The target was a cupredoxin from a Vulcanimicrobiota bacterium.

Target sequence: MKKGRIALLVGTCLSLALAGCGGSTAGTGSGSSTPVYVHMNGGNEFLEPTVAVSPGEPVVFVNEDTEPHTVLGYHPSTGKLNPVINGDPAGTPGAGHPVATYTVRLKKPGIYAYYCSVHAVLAKTYGSAVQPAHRPGVHGYPGAMAGEIIVTTDPTLIAQNPASSAKKVLNGYFGG

Starting minibinder sequence: MEAARSPNGRAATGRSADGDDYWAVSFRDRGEPRVFLVPAERVSEADRRELVRIIRAGSPRLVADLLAFLRRVLA

The two are predicted to dock like this:
Amino acid sequence: MKKGRIALLVGTCLSLALAGCGGSTAGTGSGSSTPVYVHMNGGNEFLEPTVAVSPGEPVVFVNEDTEPHTVLGYHPSTGKLNPVINGDPAGTPGAGHPVATYTVRLKKPGIYAYYCSVHAVLAKTYGSAVQPAHRPGVHGYPGAMAGEIIVTTDPTLIAQNPASSAKKVLNGYFGG
Amino acid sequence: MEAARSPNGRAATGRSADGDDYWAVSFRDRGEPRVFLVPAERVSEADRRELVRIIRAGSPRLVADLLAFLRRVLA
């Protein structure tokens, strides 16, 4: 280290390379490049209401609304909660704030039902199975805020997930 | 396991953690997502074929036909 170091030590700026500085990768990535995403918005809905994933592959719930929503799993036969899905991503107060997410990984093949307890209730309307229903006393759309995850090894089901559509704004629902 | 898909509708069958089998049915009604779980025991072979046909046709009547179907099998 005796001789070549002089300039090297000036390379202390190198630590300034603040890899952090040059590594501003966080940026706008928004990334949705890997996991399956389910978006929530001010229409009080899950925009991708049914998605399929391989066992253990992440499903990421993205709350693009200003208000909090819940993501609660339930058993359709009884209406009891299924705690393998249990999230409450916070609302995003406005532009420039980080969007809250909730990630779930499900290893056992099957159908996993969930709902938002802020905007839906579980009801046995038909006597056959519990269905999500619109929560009484909440102004909103006639549909229930709910969805399903299919955990499967069938790659054709996975490849044919609903397109991750642009966030859908349901402006017409103010009239309904 | 049979599944059907079109731009506005999807159906697939599977078992829930409660041990029962269901058809998961979802579709868009004027852009609003709608979801249903139909106990597989309520879906006859003819009903299954009708469900698949309705979704694959993807016609402008998809929503009306699915709602009529669901109302009948869940009733």

All structures and binding outcomes here were estimated computationally, and none was measured.

## Candidate 1: R30K

The predicted binding outlook for R30K was neutral, so the starting design remained the reference, the best design so far. Neither arginine nor lysine made a consistent target contact from this binder loop, and the change preserved the positive charge.

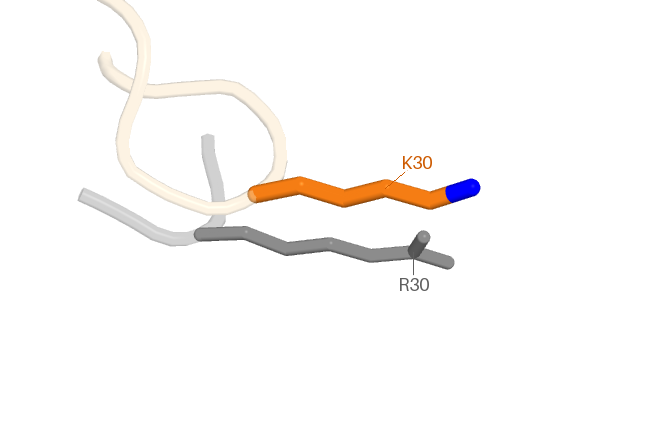
R30K, with the old side chain gray and the new one orange; target residues, blue in other close-ups, are too distant to appear. Throughout, dashed lines are the polar contacts of just the one model drawn; the text follows the consensus of the predictions, so the two can differ.

## Candidate 2: R42S

R42S was likely a wash for predicted binding and was not kept. Binder loop residue R42 had rested against target S128 and hydrogen-bonded to it, whereas serine had no lasting contact. Elsewhere, binder R28 gained a salt bridge to target E45, and binder V35 lost contact with target P49. The arginine appeared dispensable.

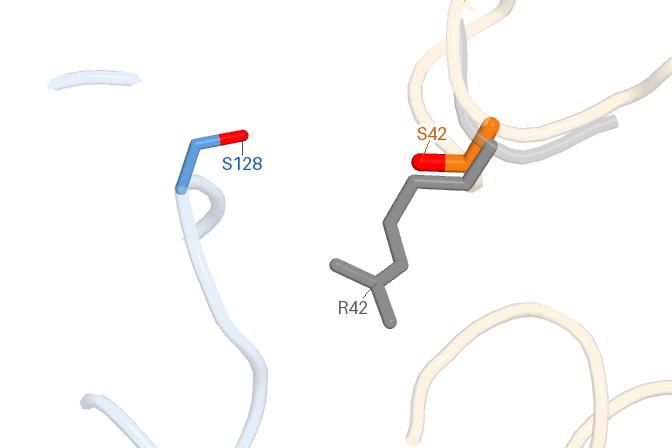
R42S beside target S128.

## Candidate 3: A24K

Built from the reference, the A24K variant was predicted to be a far weaker binder. A24, on the binder's third strand, had sat against target E148. Lysine might seem a natural partner for that glutamate, but the variant could not be placed reliably on the target. There was probably too little room for a long side chain.

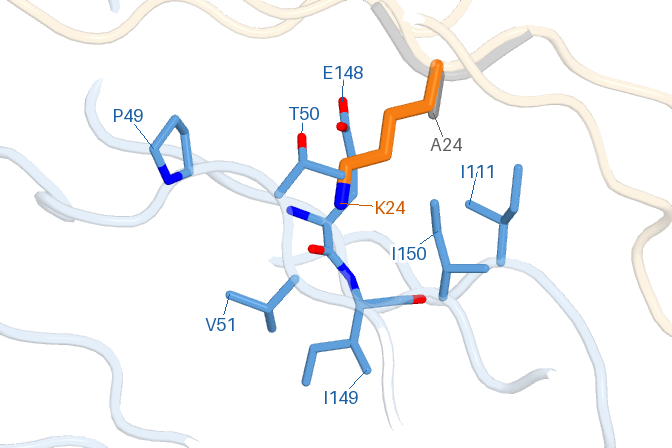
A24K overlaid on the reference pose, among target residues including T50, I111, E148 and I150.

## Candidate 4: A17Y

For A17Y, the computed call was weakened binding. Binder loop residue A17 had only grazed target H75, N82 and I111, while tyrosine packed against target H75, N82, V84, K108 and Y112. However, binder D18 lost its packing against target S77, and binder S26 and V35 both lost target P49. Accommodating the ring may have disturbed the wider fit.

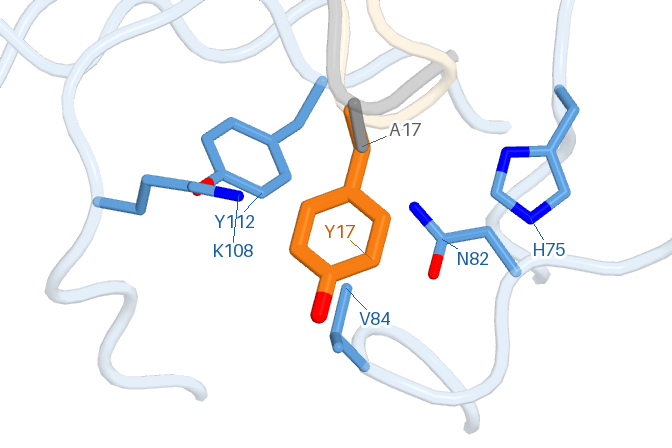
A17Y with target H75, N82, V84, K108 and Y112.

## Candidate 5: R42D

R42D had a neutral outlook for modelled binding, leaving the reference in place. Aspartate gave up the arginine's hydrogen bond and only brushed target S128, while binder L74 gained a backbone hydrogen bond with target G127. With both removal and reversal of its charge tolerated, binder position 42 seemed to contribute little.

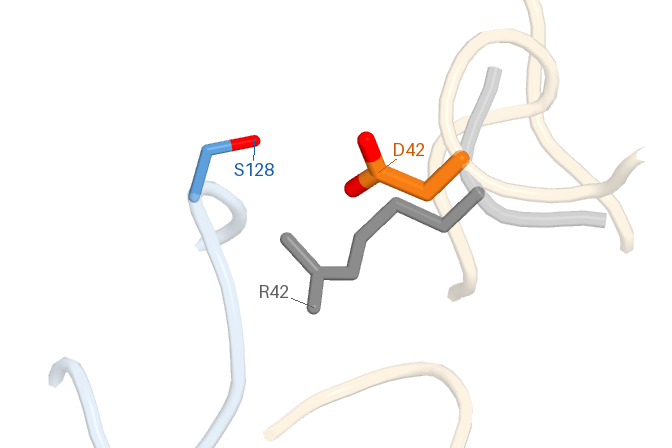
R42D next to target S128.

## Candidate 6: V35L

V35L was likely a large setback for predicted binding. On the binder's fourth strand, valine had nestled against target P49, A146, G147 and E148. Leucine retained only G147 and E148; binder S26 also lost target P49, and binder L37 lost target E148. Target glycine lets a partner approach the backbone closely, and compact, strand-favoring valine probably suited that spacing better than the longer leucine.

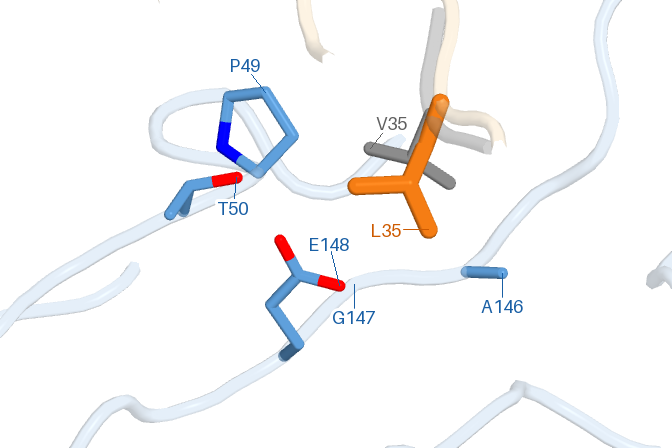
V35L with target P49, T50, A146, G147 and E148.

## Candidate 7: A24L

Made from the same reference, A24L was expected to bind much more weakly. Where alanine had fitted against target E148, leucine left no trustworthy model of the complex. A charged and a hydrophobic replacement had now fared similarly, which pointed to size as the problem at binder position 24.

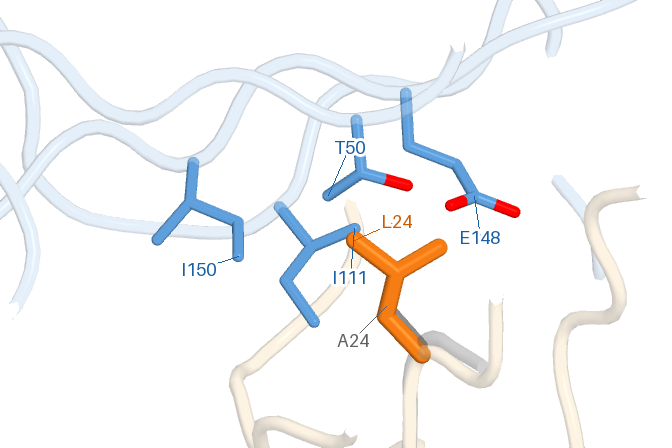
A24L overlaid on the reference pose, with target T50, I111, E148 and I150.

## Candidate 8: A12G

The prediction for A12G was weaker binding than the reference. On the binder's second strand, both residues only skimmed target I111, I150 and L157, so local contacts explained little. Farther away, binder V35 lost target P49 and A146, although binder R28 gained a salt bridge to target E45. Glycine's flexibility may have loosened the sheet.

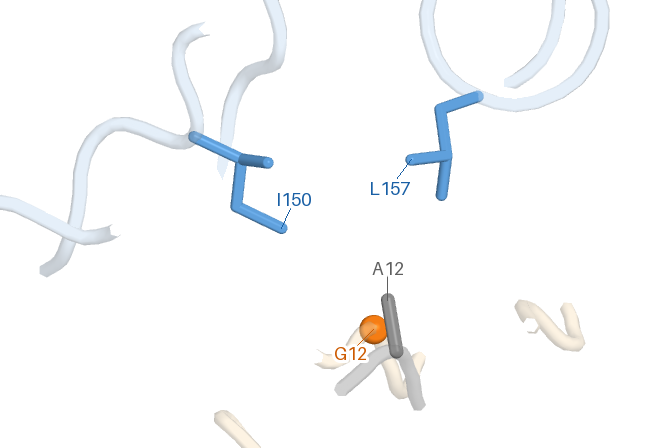
A12G near target I150 and L157.

## Candidate 9: R71K

The computed outlook for R71K was neutral, and it was not carried forward. From the binder's second helix, arginine and lysine each made only glancing contact with target Y126, so this conservative change had little to disrupt.

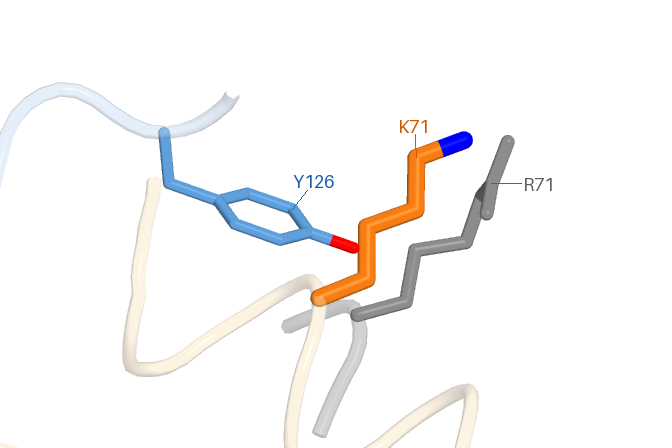
R71K near target Y126.

## Candidate 10: V35Y

V35Y was likely a major setback for modelled binding. Valine's fit against target P49 and A146 through E148 gave way to a complex too uncertain to interpret. Together with the leucine result, this suggested that binder position 35 had no space for a bulky ring.

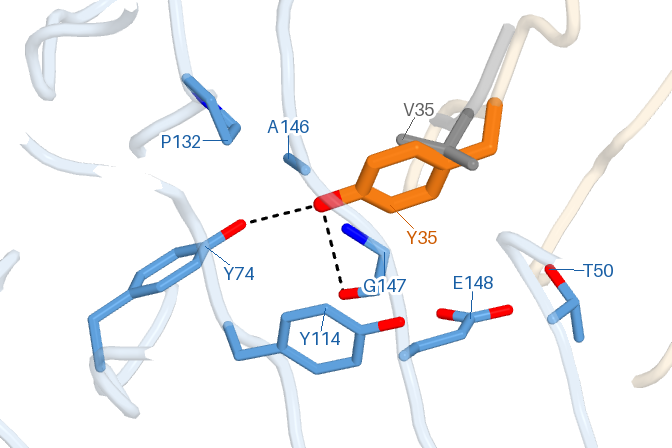
V35Y among target residues including Y74, P132, A146, G147 and E148.

## Candidate 11: A17P

The A17P variant was predicted to bind more strongly and became the new reference. Alanine's faint contacts with target H75, N82 and I111 were replaced by proline packing against target Y112. Proline often sits well against aromatic rings, and it may also have stiffened this binder loop. Unlike tyrosine at the same position, it added packing without an evident cost elsewhere.

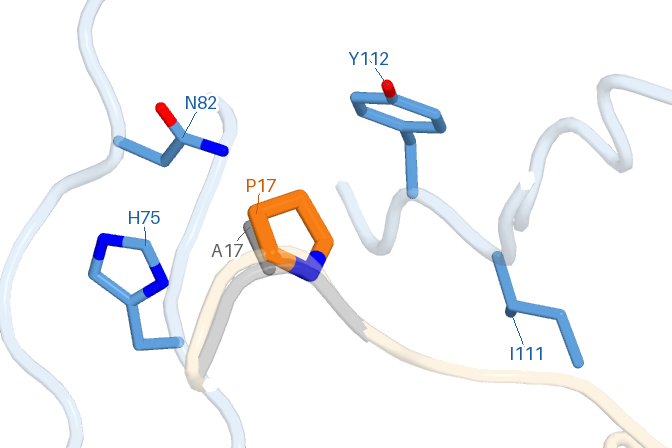
A17P with target H75, N82, I111 and Y112.

## Candidate 12: V35M

For V35M, the computed call was weakened binding relative to the reference, now carrying A17P. Valine had touched target A146 and E148 in that design. Methionine kept A146, lost E148 and reached target P132 and G147, while binder E32 gained a hydrogen bond to the backbone of target G43. Flexibility may have made methionine less damaging than leucine or tyrosine, but it still seemed too long.

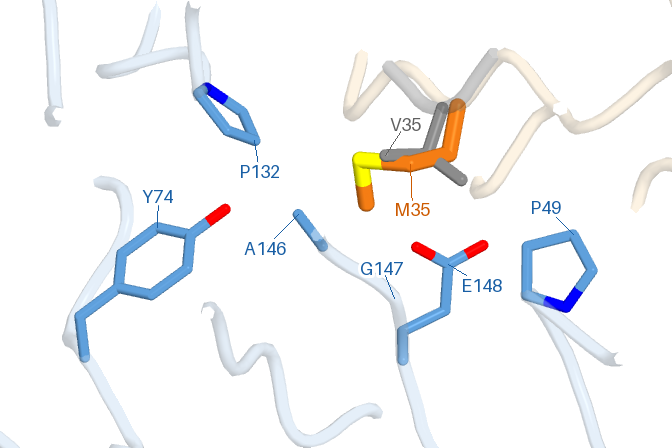
V35M with target P49, Y74, P132 and A146 through E148.

## Candidate 13: P33D

The predicted binding outlook for P33D was strongly negative. Proline, on the binder's fourth strand, had rested against target E45 and P49. Aspartate kept the P49 contact but put a negative charge beside E45, making repulsion a plausible cause. Binder R10 and R28 also lost hydrogen bonds to target N161 and L47, respectively, and binder V35 lost target A146.

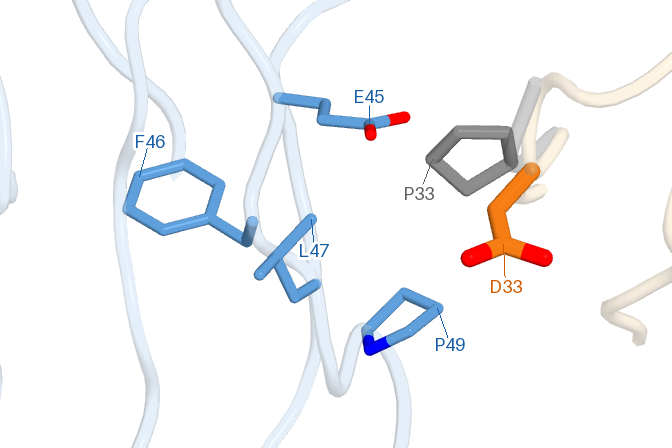
P33D with target E45, F46, L47 and P49.

## Candidate 14: L74E

L74E was likely a wash for computed binding and was left behind. Leucine, on the binder's second helix, had leaned on target Y126, and glutamate touched both Y126 and T125. Binder L37 gained target A113, and binder V38 and P39 gained target Y126, while P39 lost target A129. These rearranged contacts brought no net predicted benefit.

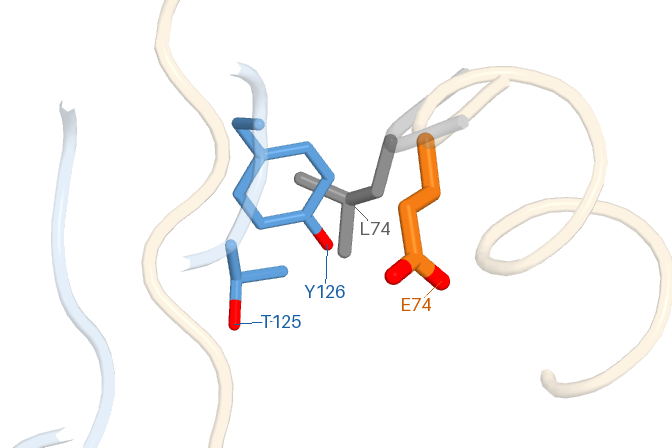
L74E beside target T125 and Y126, with the old binder overlaid on the new pose.

## Candidate 15: R10I

The R10I variant was predicted to bind neither more strongly nor more weakly, so the reference stood. From the binder's second strand, arginine had hydrogen-bonded to target N161 and the backbones of target T50 and L157, and packed against T50 and Q160. Isoleucine kept only the T50 packing. Binder E32 gained a hydrogen bond to target G43, and binder V35 lost target A146. Perhaps the arginine's bonds had barely repaid the cost of shedding water.

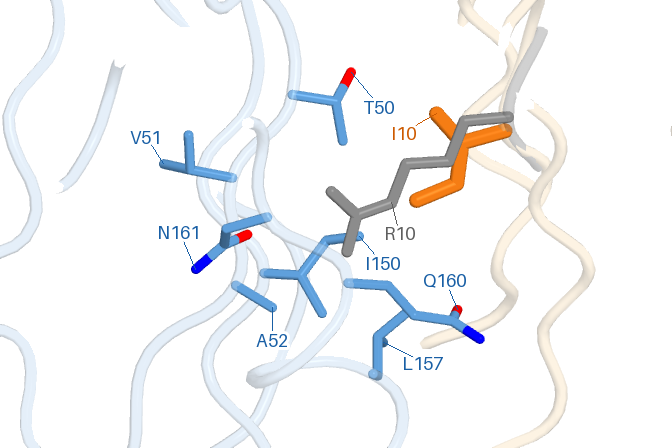
R10I among target residues including T50, L157, Q160 and N161.

## Candidate 16: A3S

The call for A3S was unchanged predicted binding, and it was not adopted. On the binder's first strand, alanine and serine both lay against target L157. The added hydroxyl found no hydrogen-bond partner on the target.

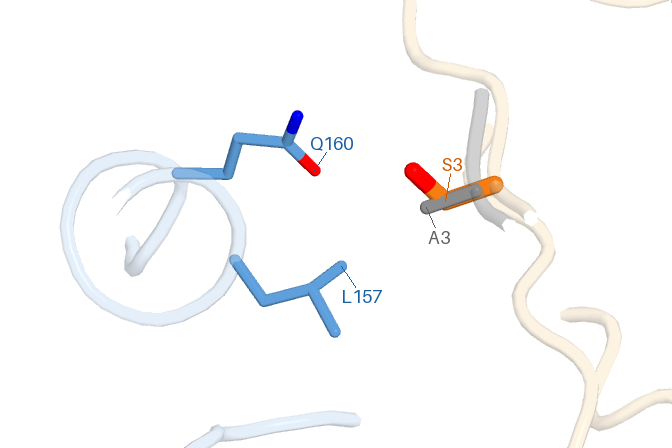
A3S with target L157 and Q160.

## Candidate 17: E32R

E32R had a positive outlook for predicted binding and joined A17P in the reference. Glutamate, on the binder's fourth strand, had packed against target P142. Arginine instead formed a salt bridge with target E45, hydrogen-bonded to the backbone of target G43 and lay against target Y141. Binder R34 also gained packing and a hydrogen bond with target P142. The charge reversal probably suited the same acidic spot that had disfavored P33D.

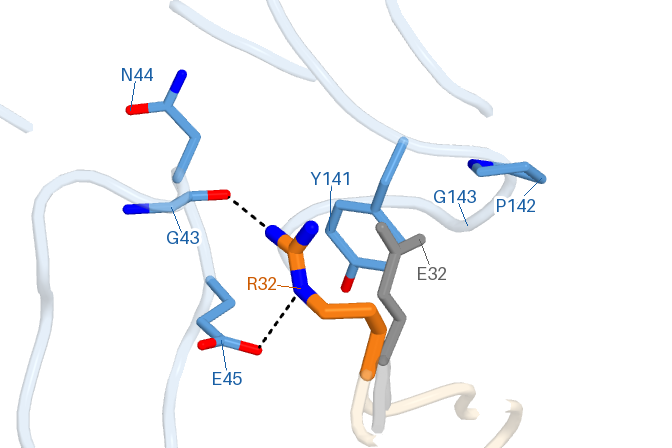
E32R with target G43, N44, E45, Y141, P142 and G143.

## The final design and what the predictions favored

The best design overall carried A17P and E32R and was predicted to bind better than the start.

Final sequence: MEAARSPNGRAATGRSPDGDDYWAVSFRDRGRPRVFLVPAERVSEADRRELVRIIRAGSPRLVADLLAFLRRVLA

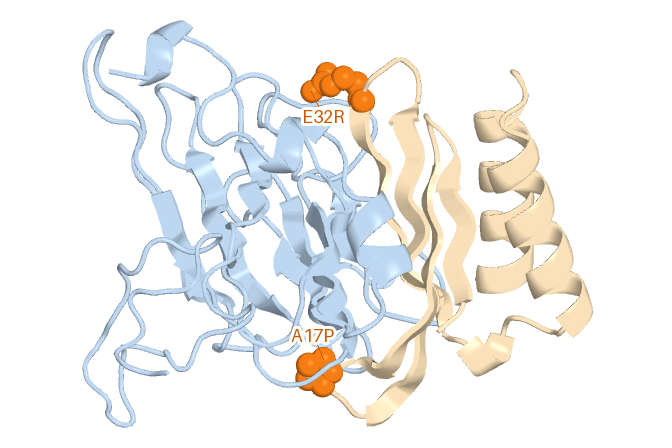
The final complex, with the target pale blue, the binder pale orange and the side chains changed by A17P and E32R as orange spheres.

The predictions favored compact side chains where the binder's sheet met the target: alanine at binder position 24, against target I111 and E148, and valine at 35, against target A146 and G147. Every larger replacement tried at either position lowered predicted binding. Alanine also did better than glycine at binder position 12, despite its light contact.

Around that core, they favored proline at binder position 17 against target Y112, and arginine at 32 with proline at 33 beside target E45 and Y141. Binder R15, D18, Y22, S26 and R28 supplied further hydrogen bonds but were never varied, while binder positions 3, 10, 30, 42, 71 and 74 tolerated the changes tried. For this target, the predictions argued against giving the binder extra bulk at 24 or 35, tyrosine at 17, glycine at 12, or a negative charge near target E45.